# Nanobody substitutions against a lipocalin-like domain-containing protein

The target is a lipocalin-like domain-containing protein from Flavobacteriaceae.

Target sequence: MKYTLLILLLTFTSLNTFGQDSDRTYLRHDHNYSTTYSYGITEITIHSDSTFTWKSWNVNNKKEWKTYKEYEPEISNGKITRNGEYYILTEYRNGNKTDFNWTVKFNDKRLNFYYPNKNEKLKISAKYKRI

Starting nanobody: QVQLVESGGGLVQPGGSLRLSCAASGSTDGILLMGWYRQAPGEQRESVASMSWLRTTNYADSVKGRFTISRDNAKNTVALQMNSLKPEDTAVYYCHAIIPNSFGSSEYWGQGTQVTVSS

In silico complex, binder last:
């Protein structure tokens, strides 16, 4: 009977599109000068179901940065799509996409952001390390 | 220290036209998205029109065919041509931009410019 082979093919397609079995979390921390000074910490988690979670903390100074998990983060979530050699992280809020999207590349060690220069060529920017 | 400065608001009769302009200044490496939001009294701020660095545009359904967004990447400016204006277009219009930063990107807002459509 040929039906058993079809069932096995359907179950095999449950592997995620990134070739990973579990979540991968990438960390960056740096000085934040957006309004008043703080020291920022951001975690980006790539999930196997082509979604992401973005967590942000701010602490008073660099010396305190390792205590960040004692505090509640600001949390954003969204979906991941592919665009050529890049991935696009698109924020969703209450089921609706927002204006926020990010162009990234990621592997088992790094997640890096890319944005255009004035010639519309993508250049690497924020660099995140896997933890 | 990015600043967004709007201009071009004012009072206009129904059926009239206005052109809003917004200039981004300060340390900008490239602007990922520029656009316009509006807020009428007692209402939530709503998106009106936006254009990405890839020139993808989005419009609110209520303004399609009447409003046109344009962008000059060399000058970091965005404009909104508003034609066939209606009283329900009355609002404070805010310039909005998404700009790269040390962690990814952040959003910035202008101070707003009043558009009033009335007889």
């Amino acid at each position: 009977m040929k039906y058993t082979l079809l069932i096995l093919l359907l179950t095999f397609t449950s592997l995620n599109t990134f070739g990973q079995d579990s979540d991968r979390t990438y960390l960056r921390h740096d000085h934040n000068y957006s309004t008043t000074y703080s020291y920022g910490i951001t975690e980006i988690t790539i999930h196997s179901d082509s979604t992401f979670t973005w967590k942000s903390w701010n602490v008073n100074n660099k010396k305190e940065w390792k205590t960040y998990k004692e505090y509640e983060p600001e949390i954003s979530n969204g979906k991941i799509t592919r665009n050529g050699e890049y991935y696009i992280l698109t924020e969703y809020r209450n089921g609706n996409k927002t204006d926020f999207n990010w162009t990234v590349k990621f592997n088992d060690k790094r997640l890096n952001f890319y944005y255009p220069n004035k010639n519309e060529k993508l250049k690497i920017s924020a660099k995140y390390k896997r933890i | 220290q990015v600043q967004l400065v709007e201009s071009g608001g004012g009072l206009v009769q129904p059926g009239g036209s206005l052109r809003l302009s917004c200039a981004a200044s300060g340390s900008t490496d490239g602007i990922l998205l520029m656009g316009w939001y509006r807020q009428a009294p007692g209402e939530q701020r709503e998106s009106v029109a936006s254009m990405s660095w890839l020139r993808t545009t989005n419009y609110a359904d209520s303004v399609k065919g009447r409003f046109t967004i344009s962008r000059d990447n060399a000058k970091n400016t965005v404009a909104l041509q508003m034609n066939s204006l209606k009283p329900e277009d009355t609002a404070v219009y805010y310039c909005h931009a998404i700009i790269p930063n040390s962690f990814g990107s952040s959003e910035y807002w202008g101070q707003g410019t009043q558009v009033t459509v009335s007889s």

Every binding outcome here, like every structure, is computed rather than measured.

## CDR3 and the neighbouring loops

The first candidate, with binder substitutions D29S in CDR1 and F103T in CDR3, is predicted to weaken binding greatly relative to the starting design. Originally, binder Phe103 lies against target strand residues Arg28, His29, Asp30, Asn32 and Gly40, and its backbone hydrogen-bonds to Tyr128. Binder Asp29 only grazes target Pro116. The candidate has no reliable bound arrangement, more probably because of the lost ring than the lost aspartate.

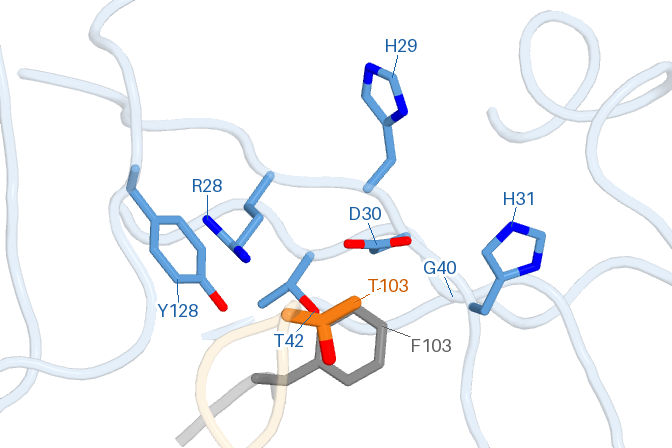
F103T beside target Arg28, His29, Asp30 and Tyr128, with the old side chain gray, the new one orange and target residues blue. Throughout, dashed lines are the polar contacts of just the one model drawn; the description keeps to bonds found in a majority of the models.

Pairing G30N in CDR1 with G104L in CDR3 is predicted to impair binding severely. Binder Gly30 lightly touches target Pro116, while binder Gly104 sits close to target Trp54, Trp102, Phe113 and Ala126. Leucine may not fit among those rings, although the candidate's placement is too uncertain to show this.

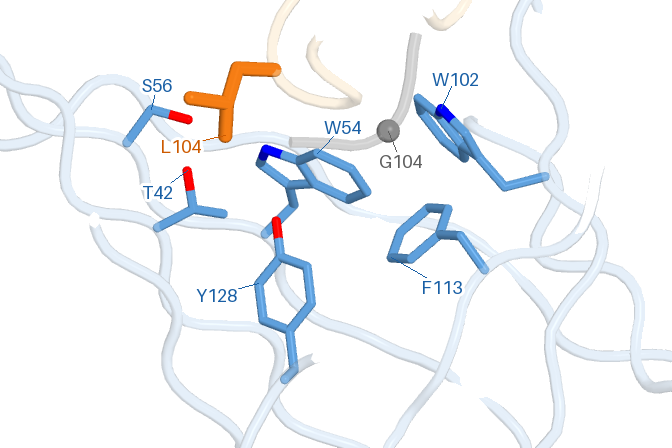
G104L, superimposed on the earlier pose, among target Trp54, Trp102 and Phe113.

L33N in CDR1 and L54R in CDR2 are together predicted to strengthen binding, and this candidate becomes the running best. Binder Asn33 touches target Asp99 more lightly than leucine did, and Arg54 just reaches target Asn83 and Leu122, where Leu54 had no consistent partner. Binder Asn73, in the framework, gains a hydrogen bond to target Glu120, while the binder's Ser102 side chain loses its bonds to target Arg28 and Asp30. Polar residues may suit these surroundings better than leucines, but the mixed contact changes single out neither substitution.

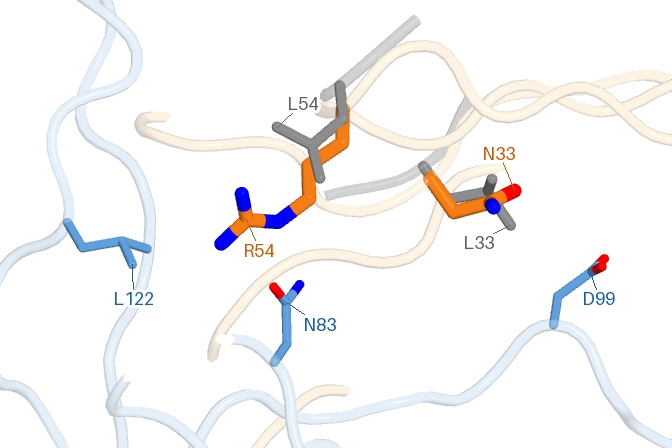
L33N and L54R with target Asn83, Asp99 and Leu122.

On this background, R54Q with F103E is predicted to weaken binding sharply, and no dependable complex emerges. Binder Arg54 has only light contacts to lose. Glutamate at position 103, however, replaces a well-packed ring with a negative charge near target Asp30, which plausibly adds repulsion to the loss of packing.

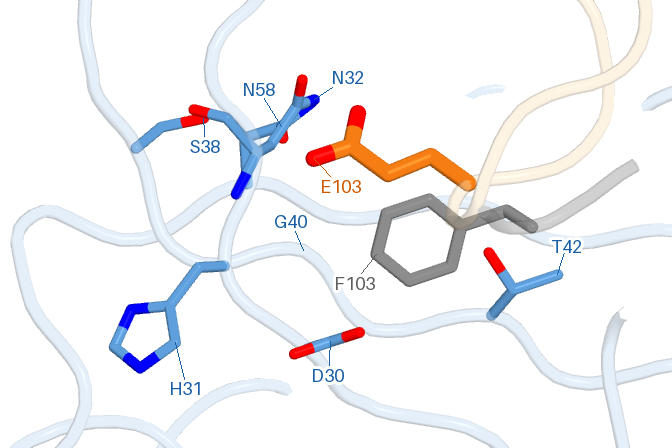
F103E, overlaid on the earlier pose, near target Asp30, His31, Asn32 and Gly40.

## CDR2 and the flank of CDR3

The candidate carrying G30F and W53D is predicted to impair binding greatly. In the running best, CDR2 residue Trp53 rests against target Pro116, Glu120 and Leu122. Aspartate removes that broad surface and brings a like charge toward Glu120, while phenylalanine at binder position 30 may crowd Pro116. Either could explain why the candidate cannot be placed with confidence.

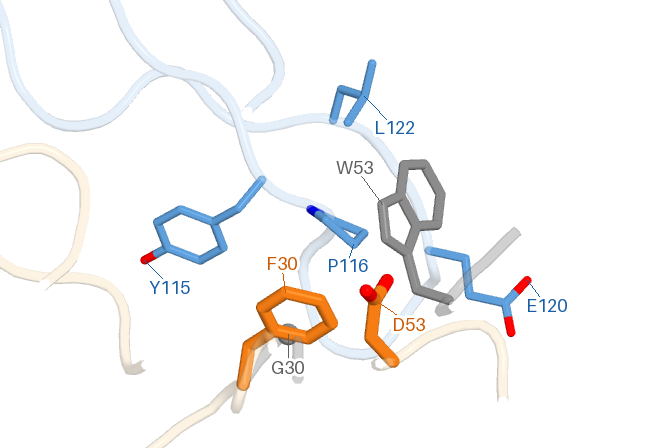
W53D and G30F with target Tyr115, Pro116, Glu120 and Leu122.

S52D alone, in CDR2, is predicted to improve binding and joins the running best. Binder Ser52 has no persistent target contact, and Asp52 only brushes target Asn101. The gain belongs to this substitution, but so faint a contact does not explain it.

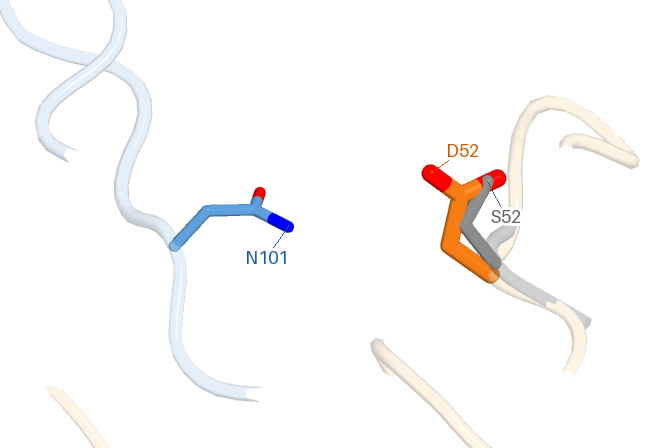
S52D beside target Asn101.

The CDR3 substitution I98D is predicted to weaken binding and is not retained. Binder Ile98 packs against target loop residues Asp99 and Phe100. Aspartate keeps only the Phe100 contact, and binder His96 now also meets that ring. A hydrophobic side chain probably suits this position better than a carboxylate next to the target's own Asp99.

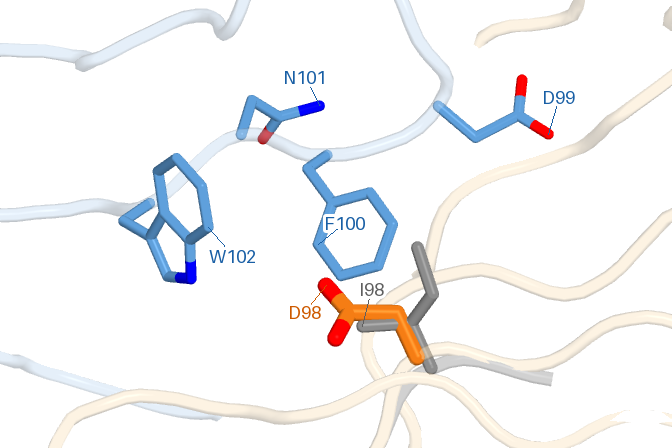
I98D with target Asp99, Phe100, Asn101 and Trp102.

Combining G30P with F103D is predicted to impair binding severely, leaving the bound arrangement unresolved. Like glutamate, aspartate at binder position 103 would trade aromatic packing for a negative charge near target Asp30. Proline may also distort CDR1, so the two effects cannot be separated.

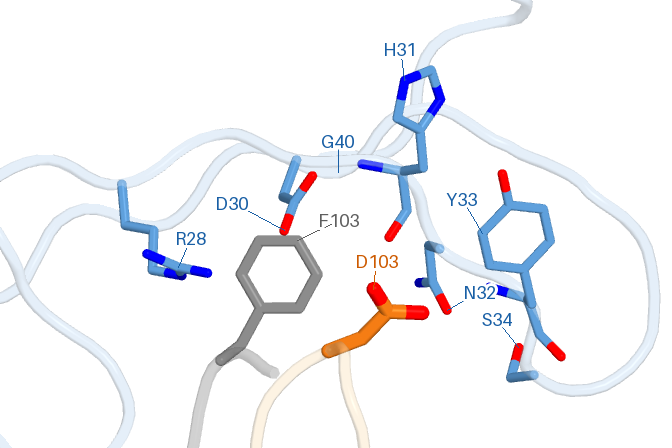
F103D, placed on the earlier pose, near target Arg28, Asp30, Asn32 and Gly40.

W53F with I99E is predicted to weaken binding, and the running best stands. Binder Phe53 preserves packing against target Pro116 and Leu122 but loses Glu120, suggesting that the larger tryptophan covers this patch better. CDR3 position 99 has no stable target contact before or after, though its new charge could act indirectly.

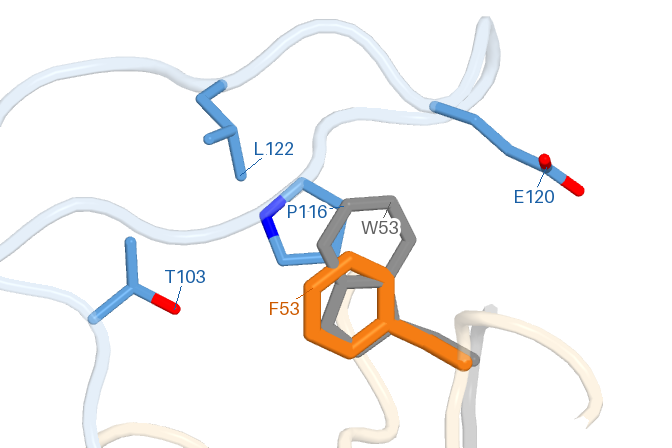
W53F against target Pro116, Glu120 and Leu122.

## The CDR3 tip and the edges of CDR2

Together, I99V and S102K in CDR3 are predicted to strengthen binding, and both are carried forward. Binder Lys102 keeps the backbone hydrogen bond that serine made to target Arg28. It also packs against target Asp30, forms a salt bridge with it and hydrogen-bonds to the backbone of His31. A long, positive side chain suits this acidic site and is the likelier source of the gain, since binder Val99 makes no lasting target contact. Neither substitution is tested alone, however.

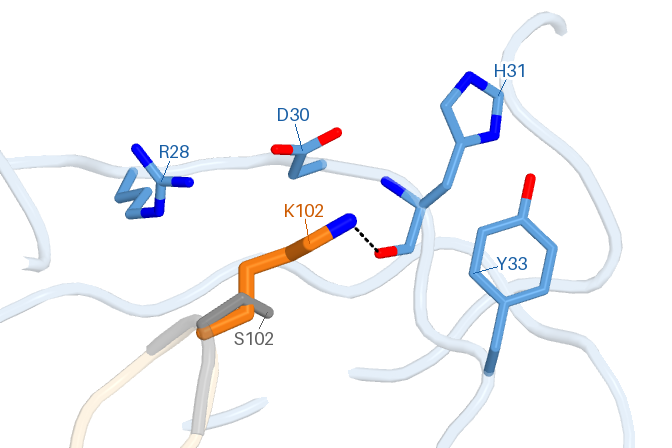
S102K with target Arg28, Asp30, His31 and Tyr33.

F103S by itself is predicted to weaken binding greatly. Serine only skims target Arg28, His31, Asn32 and Tyr128, giving up the ring's packing and the backbone bond to Tyr128. Its binder neighbours suffer too: Lys102 loses its hydrogen bond to target His31, and Ser105 its bond to target Trp102. A new bond from binder Asp29 to the backbone of target Lys118 does not compensate. This candidate isolates Phe103 and suggests that it anchors the surrounding loop.

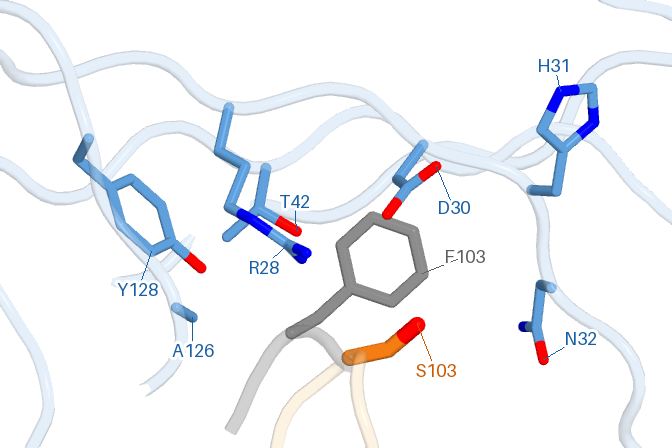
F103S near target Arg28, His31, Asn32 and Tyr128.

The pair R54Q and S106W is predicted to impair binding. Binder Arg54 lightly contacts target Asn83, Ile88, Thr103 and Leu122, none of which the shorter glutamine holds. In CDR3, Trp106 merely grazes target Phe100, as serine did. The loss may reflect arginine's reach or charge, or the cost of unproductive bulk at position 106.

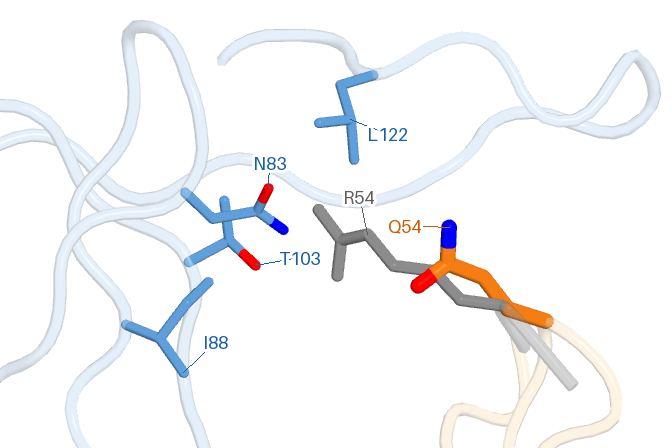
R54Q with target Asn83, Ile88, Thr103 and Leu122.

L32A in CDR1 with S105I in CDR3 is predicted to weaken binding sharply, and the candidate lacks a trustworthy pose. In the running best, binder Leu32 lies against target Tyr115 and Pro116, and binder Ser105 hydrogen-bonds to target Trp102. Alanine offers less hydrophobic surface and isoleucine has no hydroxyl, so both may contribute.

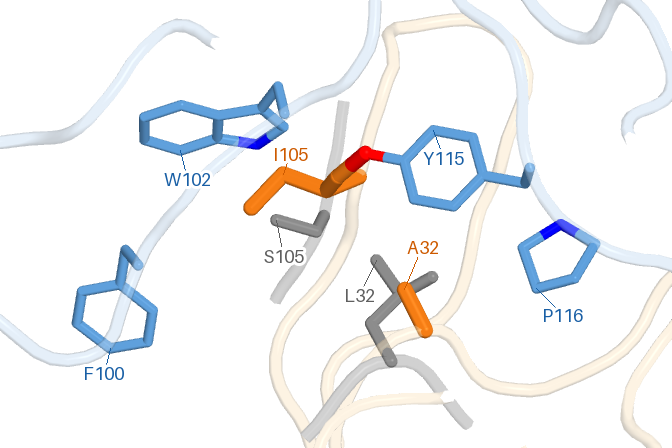
S105I and L32A with target Phe100, Trp102, Tyr115 and Pro116.

A candidate bearing S50Y in CDR2 and S105L is predicted to impair binding severely, again without a reliable complex. The two binder serines hydrogen-bond to target Asp99 and Trp102, respectively, and both replacements are much bulkier. Position 105 appears to prefer a small polar residue, although both hydrophobic replacements come with a second substitution.

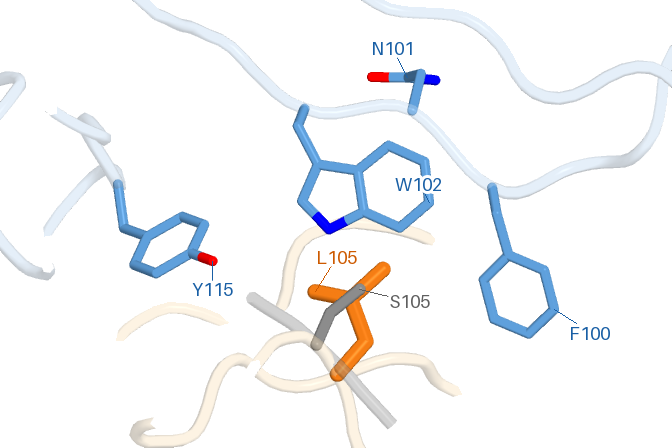
S105L beside target Phe100, Asn101, Trp102 and Tyr115.

G104S with S106N is predicted to weaken binding greatly. The backbone of binder Gly104 hydrogen-bonds to target Tyr115, whereas Ser104 only brushes Tyr115 and Trp54. Binder Asn106 gives up the light contact with target Phe100. Nearby, binder Lys102 loses its packing against target Asp30 and its bond to His31, and binder Phe103 no longer packs against target Arg28. Taken with the G104L candidate, this suggests that even a small side chain at position 104 displaces the loop, though neither candidate isolates it.

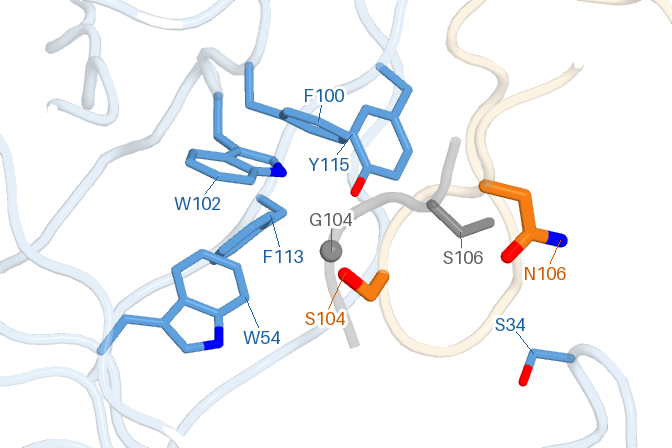
G104S and S106N with target Trp54, Phe100, Trp102 and Tyr115.

Introducing I98Y and F103Y is predicted to impair binding severely, and the binder's placement becomes uncertain. Tyrosine may be too large for the isoleucine's place against target Asp99 and Phe100. At binder position 103 it preserves the ring but adds a hydroxyl that may not fit. The pair does not establish whether F103Y alone would be tolerated.

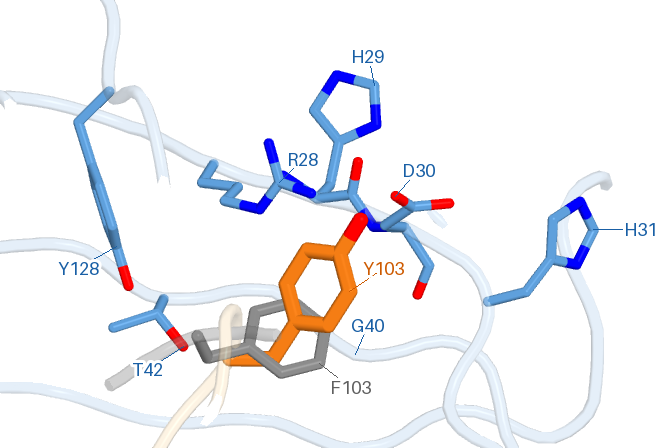
F103Y, superimposed on the earlier pose, near target Arg28, His29, Gly40 and Thr42.

S50R with K102R is predicted to weaken binding. Binder Arg50 replaces a hydrogen bond to target Asp99 with packing and a salt bridge. Binder Arg102 retains the contacts with target Arg28 and Asp30 and reaches Tyr33, but loses the bond to His31. Elsewhere, binder Gln1 gains contacts with target Tyr33 and Ser34, while binder Asn33 loses packing against target Asp99 and binder Asn73 its bond to target Glu120. The arginines may shift the binder enough to outweigh the added salt bridge.

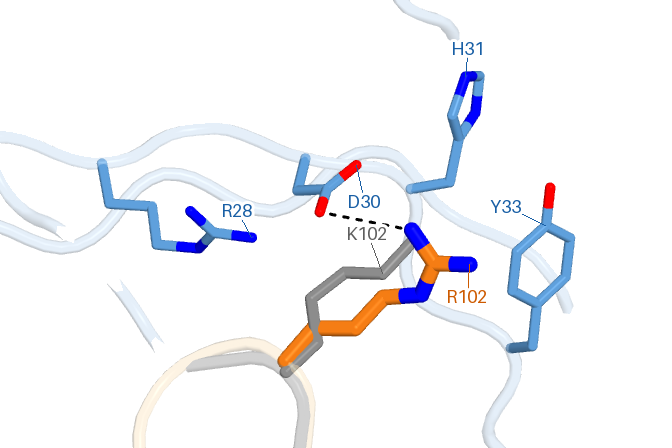
K102R with target Arg28, Asp30, His31 and Tyr33.

## The whole interface

The best design overall carries L33N, S52D, L54R, I99V and S102K. Its interface is modelled with confidence, and it is predicted to bind far more strongly than the starting nanobody.

Final nanobody: QVQLVESGGGLVQPGGSLRLSCAASGSTDGILNMGWYRQAPGEQRESVASMDWRRTTNYADSVKGRFTISRDNAKNTVALQMNSLKPEDTAVYYCHAIVPNKFGSSEYWGQGTQVTVSS

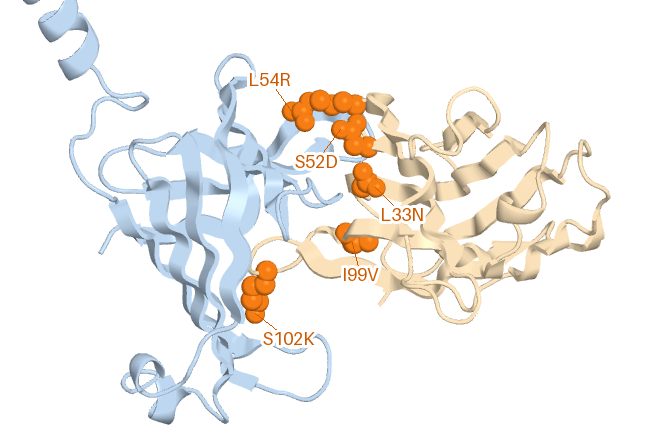
The final complex, with the target pale blue, the binder pale orange and side chains that differ from the start as orange spheres.

The predictions favor a CDR3 anchored by Phe103 against the target strand from Arg28 to Asn32. Around it, they favor lysine at 102 for target Asp30 and His31, glycine at 104 beside target Tyr115, and a small hydroxyl side chain at 105 for target Trp102.

The preferred hydrophobic support comes from binder Ile98 against target Phe100, binder Leu32 against target Tyr115 and Pro116, and the broad ring of binder Trp53 across target Pro116, Glu120 and Leu122. Polar binder residues complete the modelled interface: Asn33, Tyr37 and Ser50 meet target Asp99, Arg55 and Asn73 meet target Glu120, and Asp52 and Arg54 are favored despite making little contact.

The predictions argue against replacing Phe103, particularly with a small or acidic residue, and against aspartate at 98. On the less direct evidence of paired substitutions, they also disfavor shrinking positions 32 or 53, enlarging 50, 104 or 105, and adding a salt bridge at the expense of established contacts.